How can a binder grip a surface where oily side chains sit among charged ones? It must cover nonpolar atoms without stranding polar groups away from water. This is the problem posed by TsaB from Alphaproteobacteria, the dimerization subunit of the tRNA threonylcarbamoyltransferase complex. The binder is a 120-residue nanobody whose three binding loops are called CDR1, CDR2 and CDR3. Every structure and binding effect here is computed rather than measured.

Target sequence: MNIIALDTVAGASSVAVFSGGKKVYNYRKVLDRGHAEVLIPMMKEAISSVSFEFLDLELIAVTVGPGSFTGIRVGLATARSLSVAAKVPVIGVTSFEAVAASITEKEWAGVPVLIALETRRDDFYLQMFNEARARLGEPKAVGSLDIVSYVSDQLGLQTDILVAGDGAERAVSEIGGRSERFKCRLAASLAGPDAIQVAEIAQESHLSGYACLPAEPFYLRAPHVQVPIKSG

Starting nanobody: QVQLVESGGGVVQPGRSLRLSCAASGFISNAISMGWYRQAPGKQRELVASILIIFDLTNYADSVKGRFTISRDNSKNTMYLQMNSLKPEDTAVYYCATLVVDEYGEQDYWGQGTQVTVSS

Predicted complex (target, then binder):
Amino acid sequence: MNIIALDTVAGASSVAVFSGGKKVYNYRKVLDRGHAEVLIPMMKEAISSVSFEFLDLELIAVTVGPGSFTGIRVGLATARSLSVAAKVPVIGVTSFEAVAASITEKEWAGVPVLIALETRRDDFYLQMFNEARARLGEPKAVGSLDIVSYVSDQLGLQTDILVAGDGAERAVSEIGGRSERFKCRLAASLAGPDAIQVAEIAQESHLSGYACLPAEPFYLRAPHVQVPIKSG
Amino acid sequence: QVQLVESGGGVVQPGRSLRLSCAASGFISNAISMGWYRQAPGKQRELVASILIIFDLTNYADSVKGRFTISRDNSKNTMYLQMNSLKPEDTAVYYCATLVVDEYGEQDYWGQGTQVTVSS
Repeated sequence: MNIIALDTVAGASSVAVFSGGKKVYNYRKVLDRGHAEVLIPMMKEAISSVSFEFLDLELIAVTVGPGSFTGIRVGLATARSLSVAAKVPVIGVTSFEAVAASITEKEWAGVPVLIALETRRDDFYLQMFNEARARLGEPKAVGSLDIVSYVSDQLGLQTDILVAGDGAERAVSEIGGRSERFKCRLAASLAGPDAIQVAEIAQESHLSGYACLPAEPFYLRAPHVQVPIKSG
Repeated sequence: QVQLVESGGGVVQPGRSLRLSCAASGFISNAISMGWYRQAPGKQRELVASILIIFDLTNYADSVKGRFTISRDNSKNTMYLQMNSLKPEDTAVYYCATLVVDEYGEQDYWGQGTQVTVSS
């Protein structure tokens, strides 16, 4: 498929372009803020760097969260606006699935996986996946005091866990400091979501006929008491 | 903040040409699209021509295809509408507009408009 994918929900802005089901461009820029100012120029550079015509675009993919409220809004607004202009569908991908997809079969090694993402607070966004790459339990914002109980609730007798995501090192430290039960390994990549995996997941979901996530924000915390009414 | 200022409107005879300009001030590096719209008396505003920035893709209303050409000069932050073979039906107020994404989401910015009158 011909796909443009974007991610802006955490400490980076990234773009990926797939043509004929194959990655033909990707770029990731680490930044603390200013995602809105760099995203469109990054997408334009991506398109100009490849033989990819607008009429060939079939799918837009975007990370929907969890992550920064501002970052989620930038990515979604860009993806939705491009979708309207291009008359092309947009698929949402969670930060958890994007990070989980970066883990190879060899690295997963038949153990449960914990995806731990930073929140700009002392807690984590957490989601576990089982040995078969399926979600295990619900995604949740979890304080460091509760991380062991979250992990324990998802596991039977298993003690080996692979940990990934931009909060992985801190998560392993917090688990180890509170329990001797678990043997945690760190994934080779400790990055947050990347547009490469966002594109991969969107393509797989579209081709398999799985229900795609809408391009709507996925929050694990209430962003505000009231959402502004859209006028246009 | 983005401000858009149109110029180049006027009164012309049928079959003549005009070139509209839209100068943008402010930060527009995050613009998704830019375009020209028009509104004739008693009618709804309609799209005339647009550019999708990521692809440099132009789009035209059927009524102006082959006669009008949208372009832009990035070094001057200026968009143009070359209007050839003008007809009385092209009489309208012409607006430039841009869709920008910022920290608050999608933001539409519009110019104040410039009058184009095609009459003998």

Numbering is sequential along each chain, and all mutations are in the binder. The starting design, which has no reliably predicted binding position, is the current lead as we begin.

## Step 1: Positions 30 and 54

Problem: What do two aromatic rings do, N30F in CDR1 and I54Y in CDR2?

Solution: Predicted affinity is lower, so the lead stays. Neither design docks reliably, leaving no contacts to explain why.

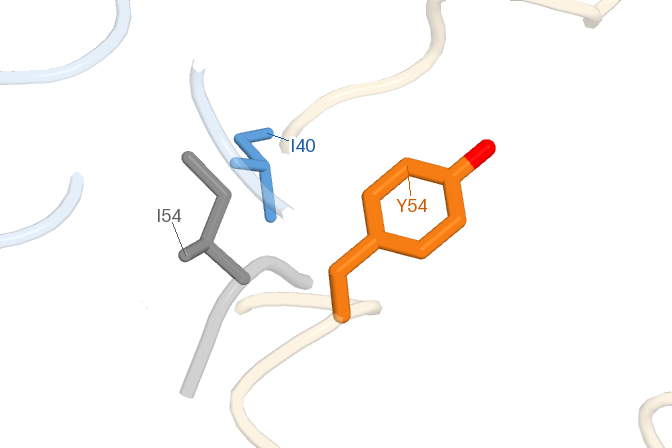
I54Y near target Ile40, with the old binder overlaid on the new pose, the old side chain gray, the new one orange and the target residue blue. Here and below, any dashes link polar atoms that lie close in one sampled model; some don't hold up in repeat predictions, and the text doesn't count them.

## Step 2: Positions 29 and 102

Problem: What if S29E adds a negative charge to CDR1 while D102Y removes one from CDR3?

Solution: The calculation disfavors the pair, which is dropped. The binding position remains uncertain, and so does the cause.

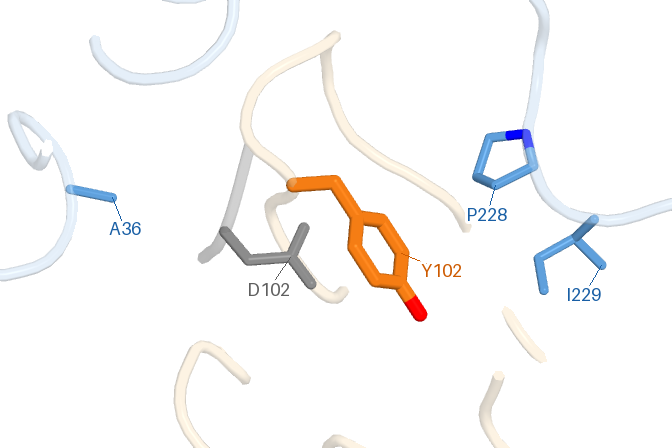
D102Y with target Ala36, Pro228 and Ile229.

## Step 3: Positions 31 and 54

Problem: How does stiffening CDR1 with A31P combine with trimming a CDR2 side chain through I54V?

Solution: The variant has lower predicted affinity and is discarded, again without a dependable interface to interpret.

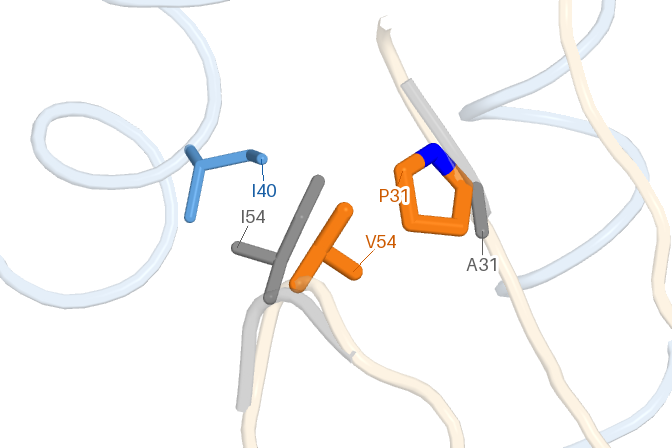
I54V and A31P with target Ile40, the old binder overlaid on the new pose.

## Step 4: Positions 31 and 55

Problem: What follows when CDR1 gains a ring through A31Y and CDR2 gives one up through F55M?

Solution: The exchange is disfavored by the calculation, with no trustworthy contacts to say why. The starting design remains the lead.

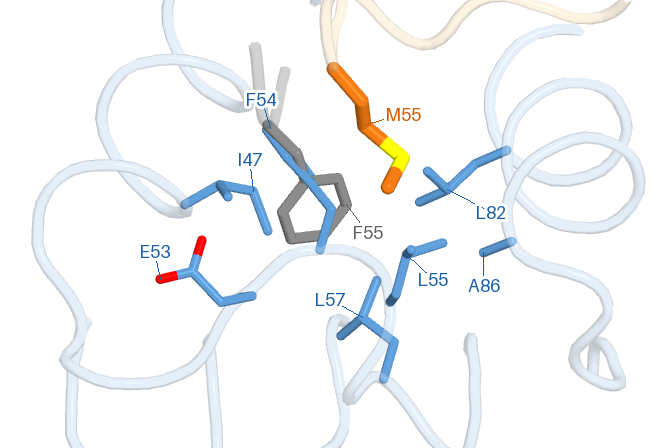
F55M with target Ile47, Phe54, Leu55 and Leu82.

## Step 5: Positions 57 and 107

Problem: What comes of L57V in CDR2 together with Q107Y in CDR3?

Solution: Predicted affinity is far higher, and this becomes the current lead. A defined interface appears: binder Val57 rests against target Phe54, Leu55 and Ala85, while binder Tyr107 meets target Pro228. Both plausibly bury nonpolar surface, but neither can take sole credit.

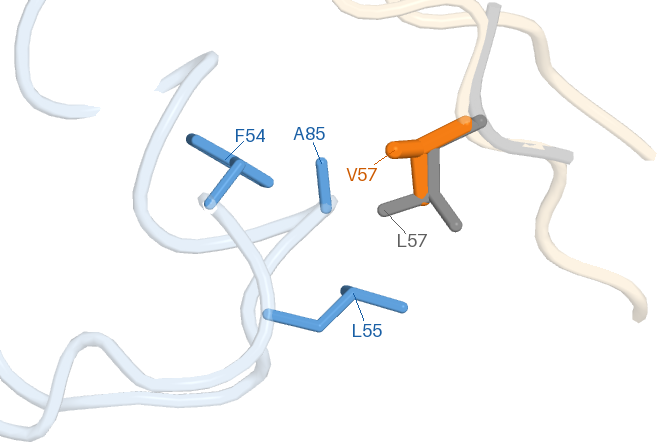
L57V with target Phe54, Leu55 and Ala85, the old binder overlaid on the new pose.

## Step 6: Positions 55 and 107

Problem: What happens when branched side chains replace rings, through F55I in CDR2 and Y107V in CDR3?

Solution: The calculation strongly disfavors this, and both rings stay. In the lead, binder Phe55 contacts target Met43, Lys44, Ile47, Phe54 and Leu82, and binder Tyr107 contacts target Pro228. The variant no longer docks reliably, perhaps because smaller side chains cannot cover one or both surfaces.

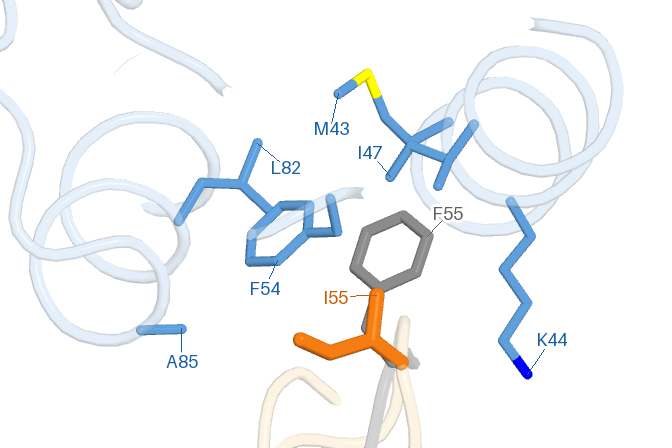
F55I with target Met43, Lys44, Ile47, Phe54 and Leu82.

## Step 7: Position 101

Problem: Does the extra carbon of V101L in CDR3 matter?

Solution: Yes, predicted affinity is higher, and the mutation is kept. Valine touches target Ala36 and Val74, whereas leucine meets target Ile40. Its longer reach probably suits this nonpolar patch.

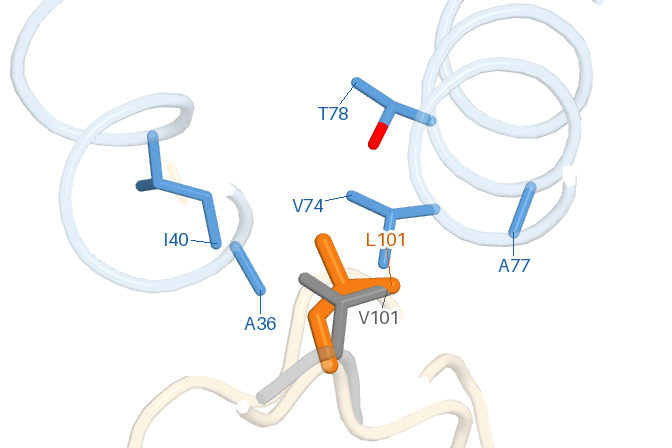
V101L with target Ala36, Ile40 and Val74.

## Step 8: Position 106

Problem: What does shortening a CDR3 acid with E106D do?

Solution: Predicted affinity is about the same, so the lead keeps Glu106. Both acids touch target Ala77 and form a salt bridge with target Arg73. Aspartate trades packing against that arginine for a backbone hydrogen bond, apparently an even exchange.

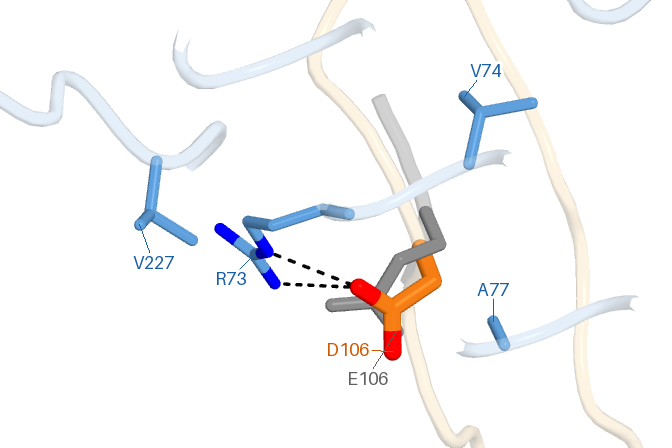
E106D with target Arg73, Val74 and Ala77.

## Step 9: Positions 32 and 33

Problem: How do the conservative CDR1 mutations I32L and S33T fare?

Solution: They are favored by the calculation and carried forward. Binder Leu32 keeps isoleucine's contacts with target Thr78 and Ser81 and adds Ile40, while binder Thr33, like serine, only grazes target Ser81. Binder Glu106 gains a backbone hydrogen bond to target Arg73, and binder Asn59 loses its bond to target Val84's backbone. The added packing may help, though neither mutation is tested alone.

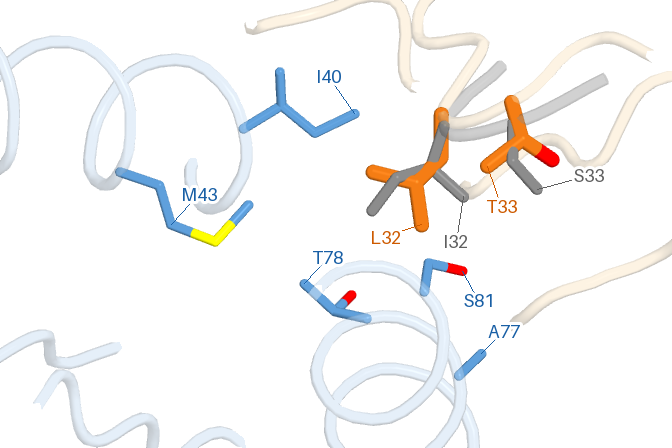
I32L and S33T with target Ile40, Thr78 and Ser81.

## Step 10: Positions 30 and 33

Problem: What if CDR1 takes N30Y along with the reversal T33S?

Solution: Predicted affinity is lower, and neither is kept. Binder Tyr30 leans on target Glu37 but lacks asparagine's hydrogen bond to the backbone of target Ala36. Binder position 33 loses its faint contact with target Ser81. The missing hydrogen bond is a plausible cost.

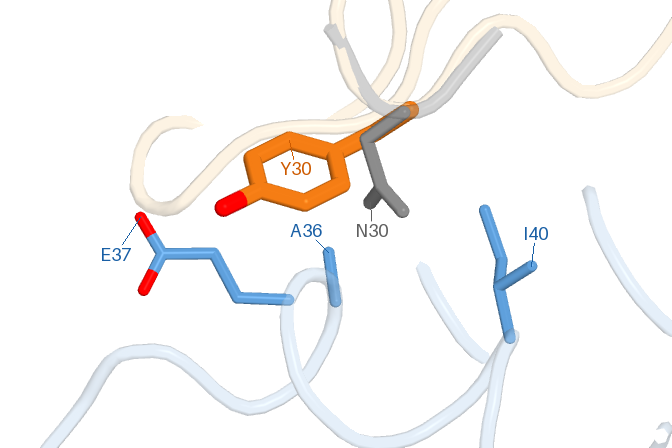
N30Y with target Ala36, Glu37 and Ile40.

## Step 11: Positions 32 and 106

Problem: What do rings contribute through L32F in CDR1 and E106Y in CDR3?

Solution: The calculation disfavors them, and the lead holds. Binder Phe32 adds target Met43 to leucine's contacts. Binder Tyr106 still lies against target Arg73 and Ala77 but gives up the salt bridge and backbone hydrogen bond, and binder Asn30 loses its hydrogen bond too. Extra packing seemingly cannot repay these polar losses.

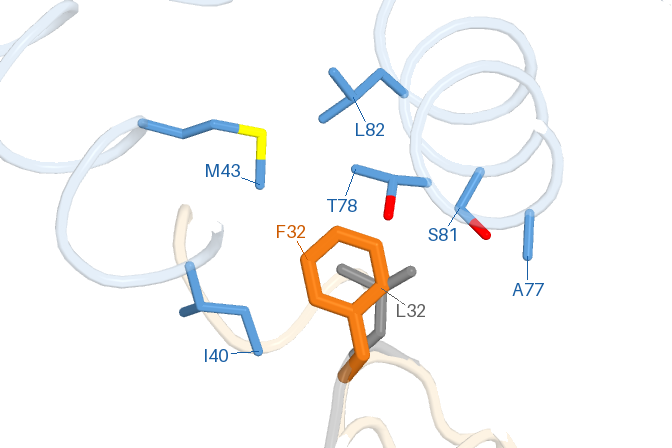
L32F with target Ile40, Met43, Thr78 and Ser81.

## Step 12: Positions 32 and 104

Problem: How does L32E in CDR1 combine with Y104L in CDR3?

Solution: Predicted affinity is far lower, and the variant, now without a reliable binding position, is dropped. The lead's Tyr104 only brushes target Thr70 and Pro228, whereas its Leu32 nestles against target Ile40, Thr78 and Ser81. Burying a charge there is the likelier, though unproven, cause.

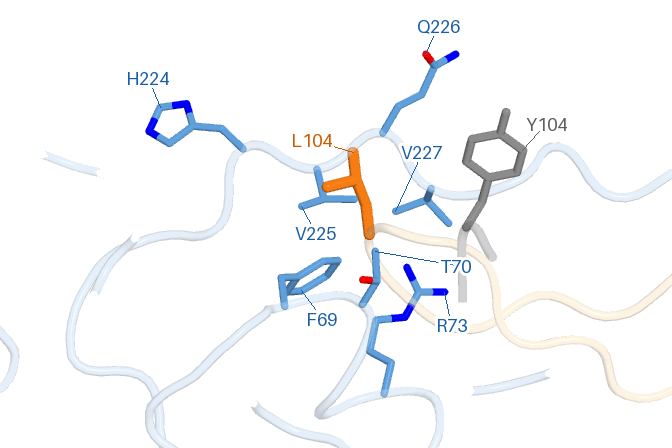
Y104L with target Thr70, Arg73 and Val227, the variant overlaid on the earlier design's pose.

## Step 13: Positions 52 and 104

Problem: What results from L52F in CDR2 with Y104Q in CDR3?

Solution: The pair is disfavored by the calculation and set aside. Binder Phe52 keeps target Phe54 and Ala85 and adds Ser81 and Leu82. Binder Gln104 replaces tyrosine's glancing contacts with a backbone hydrogen bond to target Arg73. However, binder Ile54 and Phe55 both lose target Met43, suggesting that the larger ring displaces its neighbors.

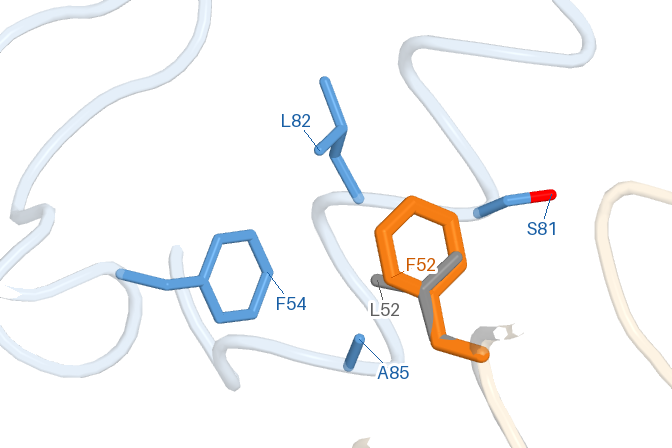
L52F with target Phe54, Ser81, Leu82 and Ala85.

## Step 14: Position 52

Problem: What does the polar CDR2 mutation L52Q do alone?

Solution: It gives much lower predicted affinity, so leucine stays. Glutamine hydrogen-bonds to target Ser81 and retains Ala85 but leaves target Phe54, while binder Asn30 loses its bond to target Ala36. The new bond probably cannot offset stripping water from an amide in oily surroundings.

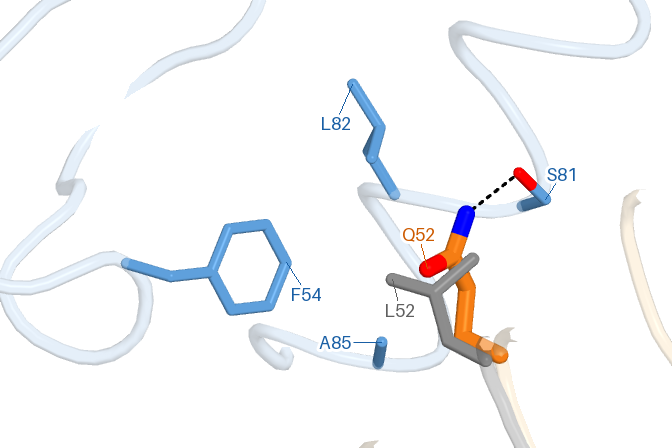
L52Q with target Phe54, Ser81, Leu82 and Ala85.

## Step 15: Positions 54 and 108

Problem: What if I54V in CDR2 is paired with D108T in CDR3?

Solution: The calculation favors this pair, making it the current lead. Binder Val54 keeps target Ile40 and Lys44 but releases Met43. Binder Thr108 loses aspartate's marginal contacts with target Lys230 and Ser231. These losses do not explain the gain, which may be indirect, since binder Leu101 now also reaches target Ala36 and Val74.

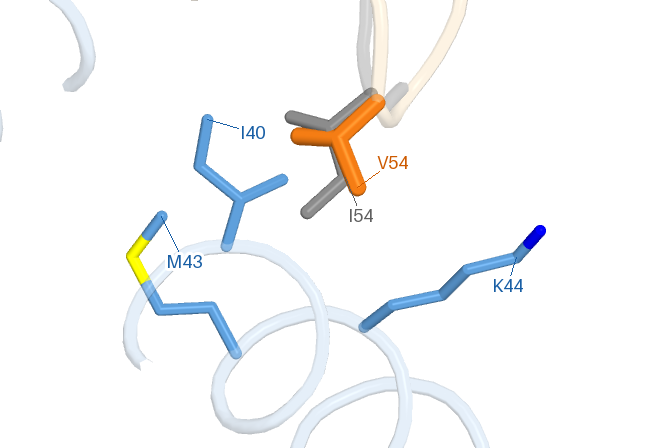
I54V with target Ile40, Met43 and Lys44.

## Step 16: Positions 102 and 104

Problem: How does CDR3 respond to D102Y and Y104F?

Solution: Predicted affinity is essentially unchanged, and the lead stays. Binder position 102 exchanges a salt bridge with target Lys230 for faint contact with target Ala36 and Val74. Binder Phe104 makes a backbone hydrogen bond to target Arg73, which tyrosine only skims. Gains and losses may cancel.

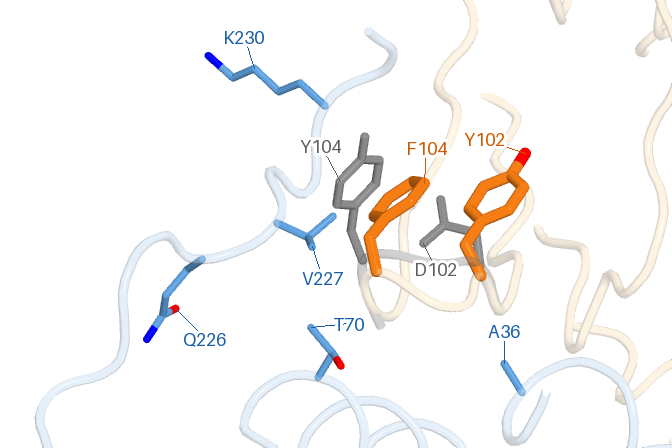
Y104F and D102Y with target Ala36, Thr70, Val227 and Lys230.

## Step 17: Positions 56 and 107

Problem: What happens when D56N removes a charge from CDR2 and Y107E adds one to CDR3?

Solution: The calculation has no clear preference, so neither is adopted. Binder position 56 makes no lasting contact either way. Binder Glu107 still lies against target Lys230 but lacks tyrosine's hydrogen bond to its backbone. Binder Asp102 loses its salt bridge, perhaps offset by a new backbone hydrogen bond from binder Tyr104 to target Arg73.

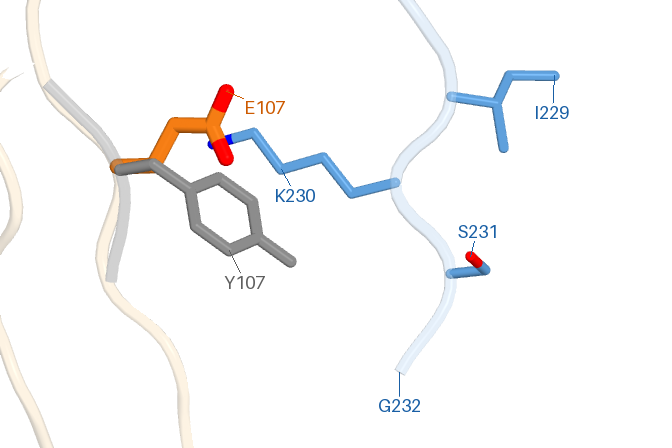
Y107E with target Ile229, Lys230, Ser231 and Gly232.

## What the predictions favor

The best design comes from step 15 and carries I32L, S33T, I54V, L57V, V101L, Q107Y and D108T. Its predicted affinity is far higher than the starting design's, and its interface is confidently modelled.

Final nanobody: QVQLVESGGGVVQPGRSLRLSCAASGFISNALTMGWYRQAPGKQRELVASILIVFDVTNYADSVKGRFTISRDNSKNTMYLQMNSLKPEDTAVYYCATLVLDEYGEYTYWGQGTQVTVSS

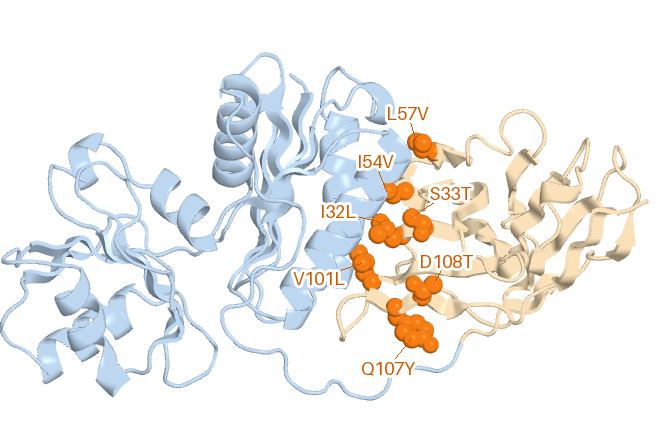
The final complex, with the target pale blue, the binder pale orange and side chains that differ from the start as orange spheres.

The predictions favor well-fitted nonpolar side chains against the target's helices. Binder Leu52, Phe55 and Val57 surround target Phe54, while binder Leu32, Val54 and Leu101 gather around target Ile40. Beside this core, the favored designs keep binder Asn30 for the backbone of target Ala36 and an acid of either length at binder position 106 for target Arg73. Binder Asp102 and Tyr107 engage target Lys230 but appear more replaceable.

The clearest thing to avoid is a polar side chain such as glutamine at binder position 52. Paired mutations also argue, less directly, against a charge at binder position 32, rings at 30, 32, 52 or 106, and removing the ring at 55. On this surface, more contacts do not by themselves mean higher predicted affinity.